User: What is the target, and where does the binder sit on it?

Expert: It is a bacterial protein containing an acyl-ACP thioesterase N-terminal hotdog domain. The site spans several strands and their neighbouring loops, with hydrophobic side chains alongside positively charged ones. Nothing here is measured in a lab: the structures are computed, and each effect is judged from the predicted interface.

User: Here is the target sequence: MKALEKEITVSKSDLDDLNHVNNVVYIQWIQAIAKKHWKSLVSNEIIKNYYWVLLEHQIKYLYPALLDDKIRIKTSIEKTAGIKSSRIVEIYNKDTNKLLVTSKTIWCLINSKTNKPTRITDEIKQAFSK

And here is the starting design, a 68-residue minibinder: HDPIAERLVADYEEKLKAARSKLEIFDAYLEVTDLLEQNVSPEIVAAYSDRVFSLFKKYLAPFGGMSR

Co-folded model of the target and the binder:
């Protein structure tokens, strides 16, 4: 199972009025790492021919992140079957190793030319299994 | 016009009407496409594909349609 990790530092623009990272910002980080991971696993041809639609997002906010916190974000593919794939994202404080946020997303593969849901190809399944 | 396909698509539309989430809409679409492929010729599947997708889009719209 191939995972991707990314590090960021919390900036002032990430904060809400209580000086905690805005809950929407975590969702933006989750979307960004998912896109980066997808692009890292498959060819540009696959990216041109297919895209993903989000069906469901379950997110748990366990502890806040604060200004200048160093954040480690880890993502991996949990399950892939039929037309759907599920992704796990975990967000940690890098220095304390405390788990701050967990996320599970369920995605459907779409053929870019027809815009119809399509079965996940063996090539994509294989890329996700590496 | 195929009686088996008409029945499968009618059952599919009932599931779409009862759906309470995007996930249920997409599951219904997968199910009907599998059932058509298993039970009717490729020519019949092709003949119904536009109608199946049109219904999918209609019932998906209240849930926000397609989004990336």

How do they meet?

Expert: The binder's second helix lies against target L55, I83, C108 and P117, and forms salt bridges with target K84 and R119. Its third helix meets the target loop from N115 to P117, and its tail reaches target Y51 and I110.

User: The first round is K22L. What happens?

Expert: The mutation is predicted to be neutral, so the starting design stays. In the second helix, binder K22 rests against target L55 and hydrogen-bonds to the backbone of target L54. Leucine keeps only the packing, while binder L23 picks up target E56 and I106, which may offset the lost bond.

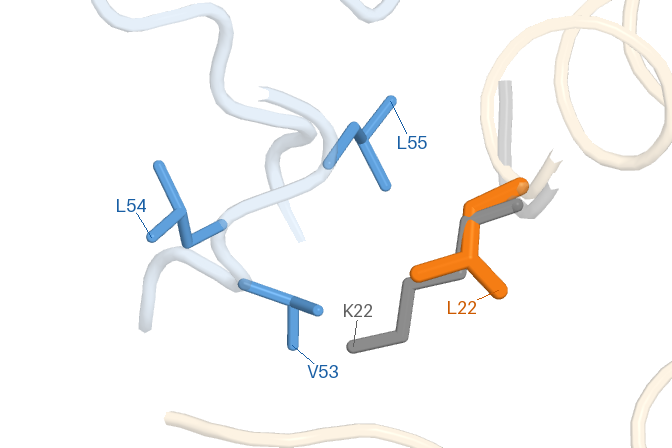
K22L beside target V53, L54 and L55, with the old side chain gray, the new one orange and target residues blue. Here and below, any dashes link polar atoms that lie close in one sampled model; the text follows the consensus of the predictions, so the two can differ.

User: What about F26M?

Expert: The modelled interaction gets weaker. Binder F26, in the second helix, sits among target L55, I83, C108 and P117. The methionine variant cannot be placed reliably, but a flexible chain plausibly covers this hydrophobic patch less well than a flat ring.

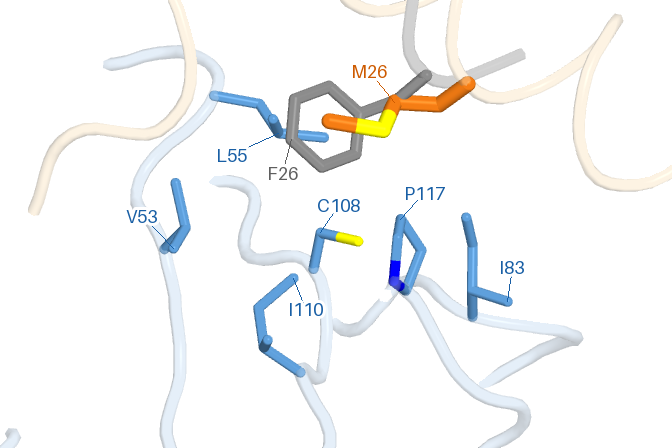
F26M among target V53, L55, I83, C108, I110 and P117.

User: And L23F, D34L and F53E together?

Expert: That combination is predicted to be deleterious. Beforehand, binder L23 touches target L55 and K84, binder D34 pairs with target R119, and binder F53 lies on target N115 and K116. The new arrangement is uncertain. Losing a charge pair or a packing ring could matter, but no single mutation can be blamed.

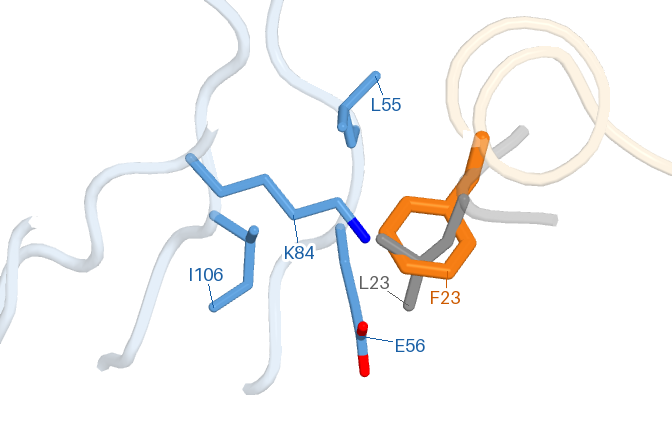
L23F near target L55, E56, K84 and I106.

User: How does Y29L fare?

Expert: It makes the modelled interaction much weaker. Binder Y29 extends from the second helix onto target P117, and aromatic rings often pack well against proline. Leucine may be unable to reproduce that fit, though there is no dependable pose to inspect.

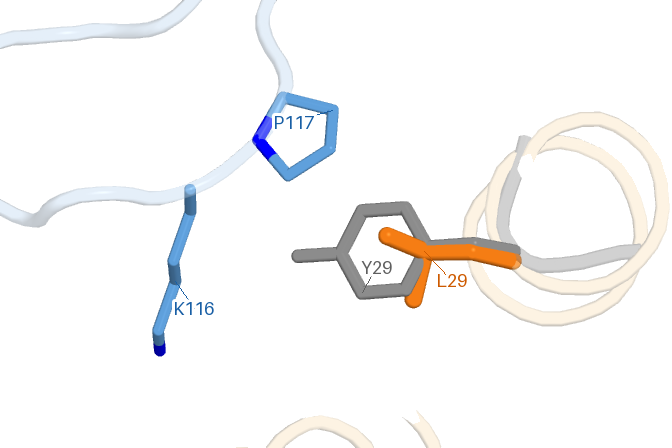
Y29L beside target K116 and P117.

User: What does S67M do?

Expert: The modelled interaction is essentially unchanged, and the mutation is not kept. Binder S67, in the tail, only grazes target V53 and L54. Methionine brushes those and target W52, apparently burying too little surface to matter.

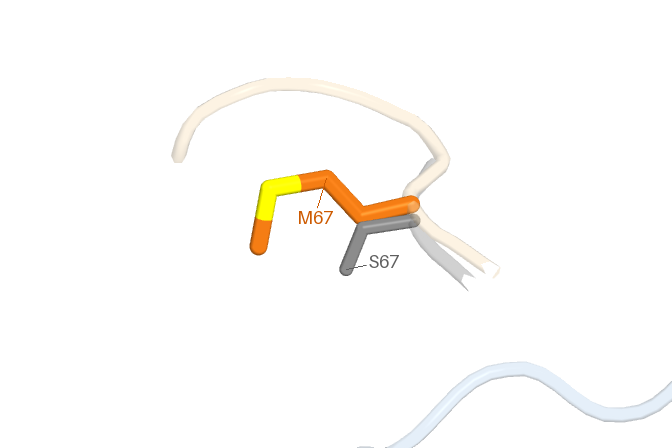
S67M, with no target residue close enough to be drawn.

User: The next round combines K22R, D27P and D34N. What is the result?

Expert: It is predicted to be strongly deleterious, and the binder's placement becomes unclear. The original residues bond to the target's L54 backbone, K84 and R119, respectively. Both acidic partners disappear, and proline may distort the second helix because it lacks a backbone NH. This round cannot separate those effects.

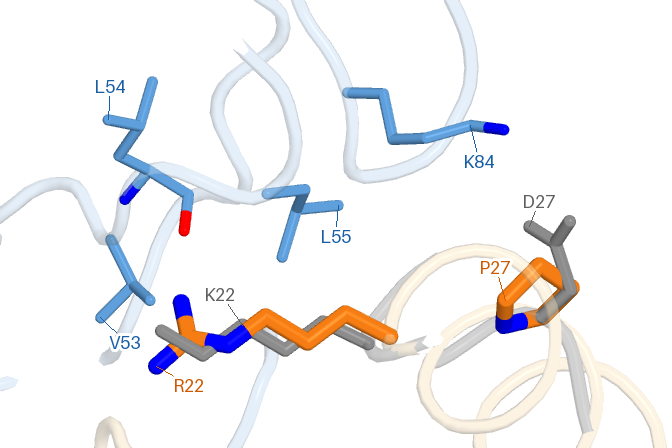
K22R and D27P laid onto the earlier design's pose, near target V53, L54, L55 and K84.

User: What about F26L?

Expert: The modelled interaction weakens. Leucine yields no trustworthy pose to compare with phenylalanine's contacts at target L55, I83, C108 and P117. Since methionine also falls short, the patch seems to need the ring's size or shape as well as its hydrophobicity.

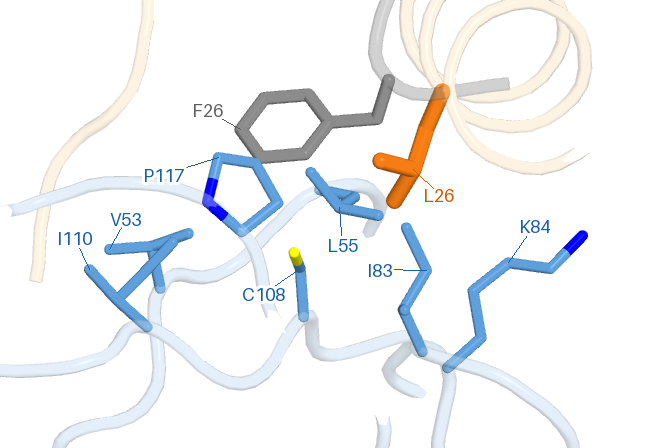
F26L among target V53, L55, I83, K84, C108, I110 and P117.

User: And F56L?

Expert: This is predicted to be beneficial, and it becomes the best design so far. Both side chains reach from the third helix to target P117. With leucine, binder F53 also meets that proline, binder D50 gains a salt bridge with target K116, and binder L23 trades target L55 for I106. The smaller residue may let the helix settle better against the target loop.

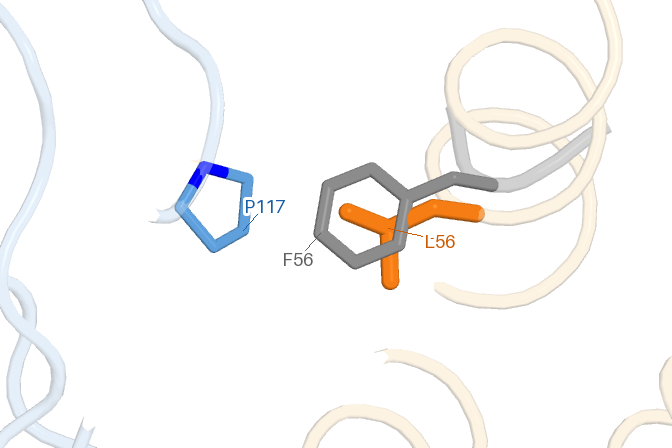
F56L beside target P117.

User: On that background, what does F53N do?

Expert: The modelled interaction gets far weaker. Binder F53, in the third helix, covers target N115, K116 and P117. Small, polar asparagine probably cannot replace that broad surface, although its own contacts are unresolved.

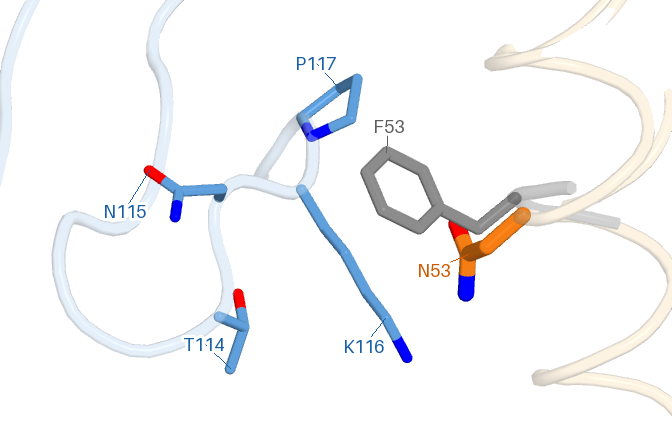
F53N near target T114, N115, K116 and P117.

User: How about Y29I, S49Q and R68Y?

Expert: Together they are predicted to be highly deleterious, leaving no reliable model of the complex. Before the change, binder Y29 rests on target P117, binder S49 skims target K116, and binder R68 lies against target Y51. The earlier Y29L result makes the loss of the binder's Y29 ring a suspect, but the other mutations may contribute.

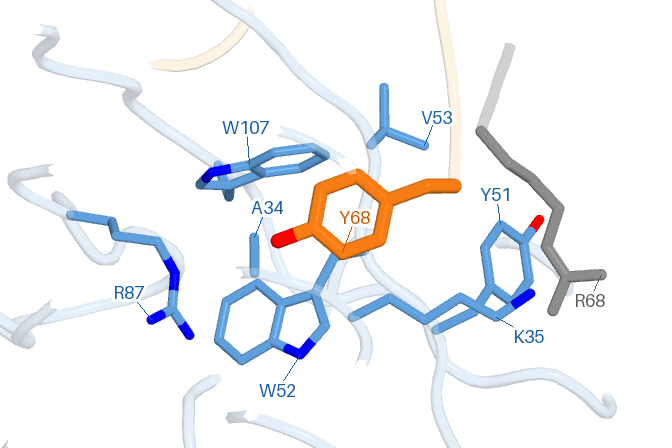
R68Y laid onto the earlier design's pose, with target residues including Y51, W52, V53 and W107.

User: What happens with F53M?

Expert: The modelled interaction is weaker than in the best design so far. Methionine retains target K116 and P117 but loses N115. It costs less than asparagine, suggesting that a nonpolar chain does part of the job while the ring covers the loop more fully.

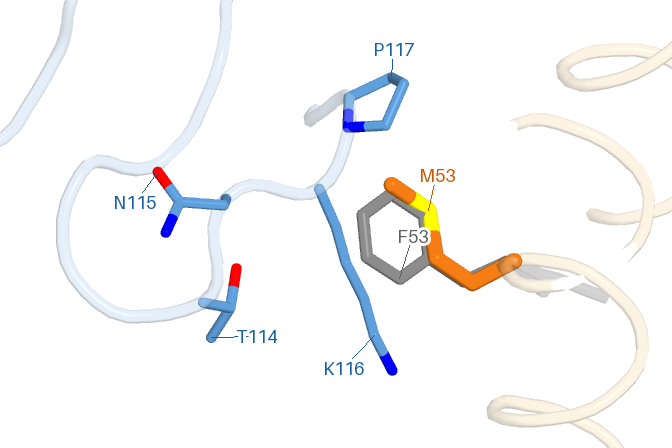
F53M near target T114, N115, K116 and P117.

User: And the round with L23M, T33Y and R68W?

Expert: The set is predicted to be deleterious. Binder M23 adds target L55 and E56 to leucine's contacts with K84 and I106, while binder Y33, like threonine, hardly reaches target R119. Binder W68 lies on target V53 where arginine meets Y51, and binder K22 loses its bond to the target's L54 backbone. Those shifts may outweigh the added packing, but none is tested alone.

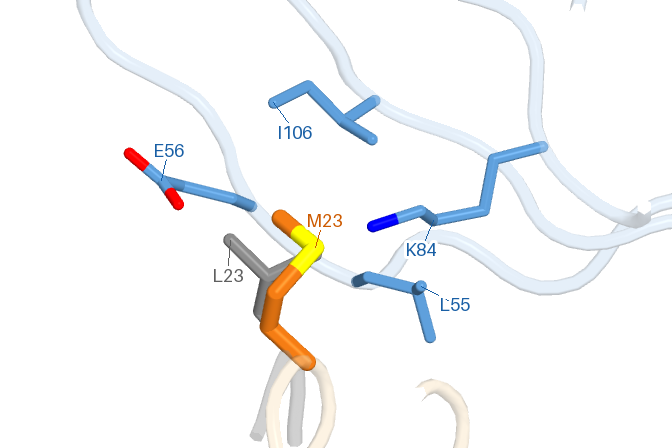
L23M beside target L55, E56, K84 and I106.

User: What is the effect of L56Y?

Expert: The modelled interaction becomes much weaker. Binder L56 rests on target P117, and the tyrosine variant cannot be positioned with any certainty. Since leucine also outperforms phenylalanine here, a ring may crowd this spot, and the added hydroxyl could make the fit poorer still.

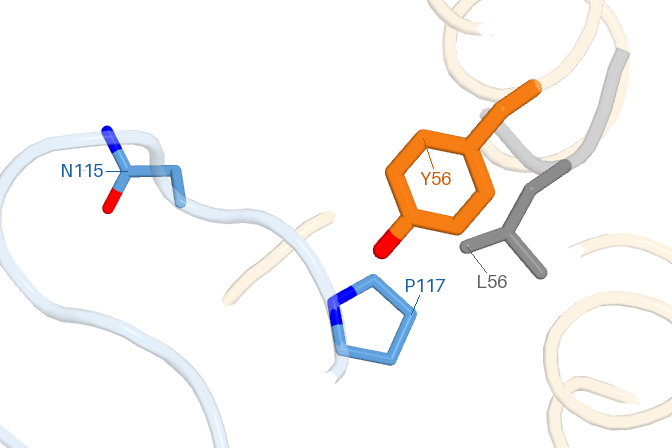
L56Y near target N115 and P117.

User: What does M66Y do?

Expert: The modelled interaction gets much stronger, so M66Y joins F56L in the best design so far. In the binder's tail, methionine packs against just target I110. Tyrosine reaches target V53, I110 and N115, and hydrogen-bonds to the N115 backbone. Binder S67 also gains a backbone-to-backbone hydrogen bond with target L54, while binder K22 loses its bond there. Binder L23 exchanges target K84 for L55 and E56. A ring with a polar tip seems to anchor the tail between the target's strands and loop.

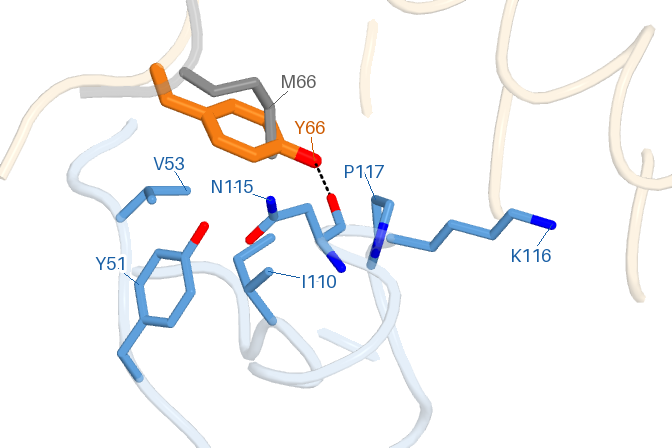
M66Y among target Y51, V53, I110, N115, K116 and P117.

User: How does Y29F compare?

Expert: It is predicted to be deleterious, so tyrosine stays. Phenylalanine still rests on target P117. The hydroxyl appears to matter, but the contacts do not explain why.

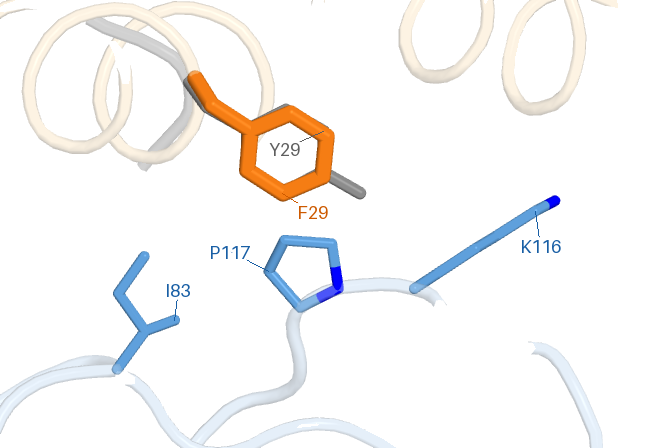
Y29F near target I83, K116 and P117.

User: What about L30E, D34N and S49D?

Expert: The modelled interaction strengthens, and all three are carried forward. In the second helix, binder E30 keeps leucine's contact with target I83 and adds a salt bridge to target K84. Binder N34 hydrogen-bonds to target R119 in place of a salt bridge, and binder D49, in the third helix, turns a glancing contact with target K116 into a charge pair. Meanwhile, binder L23 swaps target E56 for K84, and binder F26 swaps target I83 for V53. Matching the lysines with acids is a plausible explanation, though the credit belongs to the group.

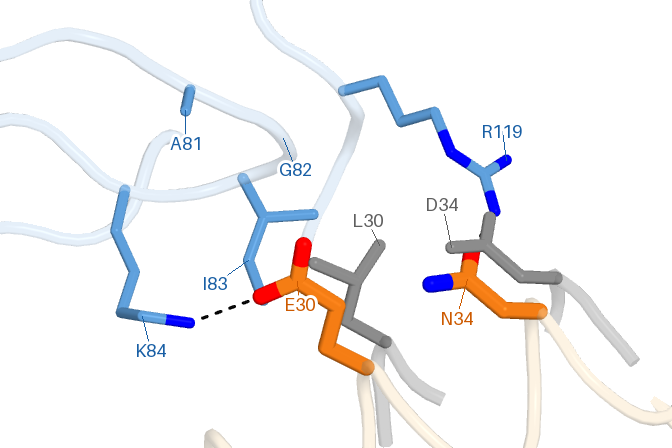
L30E and D34N near target A81, G82, I83, K84 and R119.

User: And E30G?

Expert: The modelled interaction gets weaker. Binder E30 lies against target I83 and pairs with target K84, whereas glycine scarcely reaches I83 and has no charge to offer. Those losses probably account for the result, and glycine may also loosen the helix.

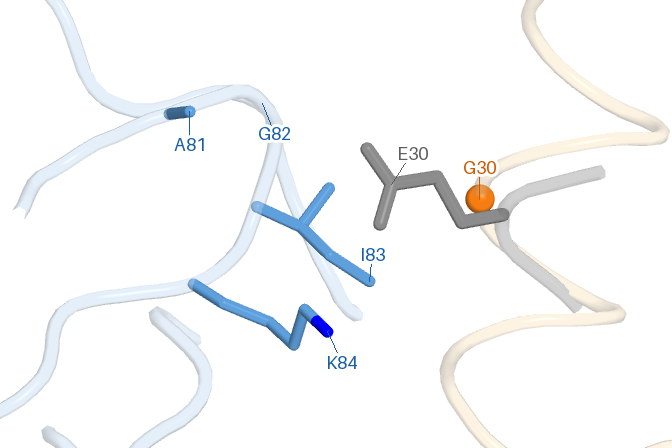
E30G near target A81, G82, I83 and K84.

User: Which design comes out best overall?

Expert: It is the one carrying L30E, D34N, S49D, F56L and M66Y. Its modelled interaction is far stronger than the starting design's, and its interface is predicted with confidence.

Its sequence is: HDPIAERLVADYEEKLKAARSKLEIFDAYEEVTNLLEQNVSPEIVAAYDDRVFSLLKKYLAPFGGYSR

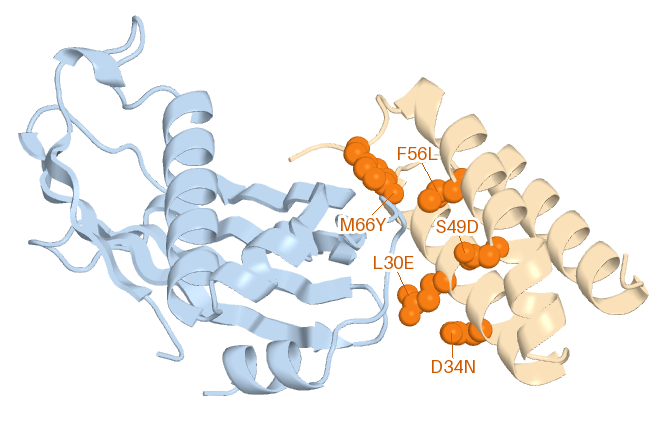
The whole final complex, with the target pale blue, the binder pale orange and the side chains that differ from the start as orange spheres.

User: So what does this target want from a binder?

Expert: The predictions favor a closely fitted hydrophobic core around target P117. Binder F26 spans that proline and target V53, L55 and C108, while binder F53 covers the target's N115 to P117 loop. Binder position 29 does best with tyrosine, hydroxyl included, and position 56 with the smaller leucine. In the tail, binder Y66 gives the largest predicted gain, combining ring packing with a hydrogen bond to the target's N115 backbone.

Around that core, the predictions favor acids facing the target's positive charges: binder D27 and E30 at target K84, binder D49 and D50 at target K116, and binder E37, alongside polar N34, at target R119. The separate worth of most of those pairs is untested.

They argue against replacing the rings at binder positions 26, 29 and 53 with nonaromatic side chains, placing a ring at 56, or stripping position 30 to glycine. Proline within the second helix is probably best avoided too, though it appears only in combination with other mutations.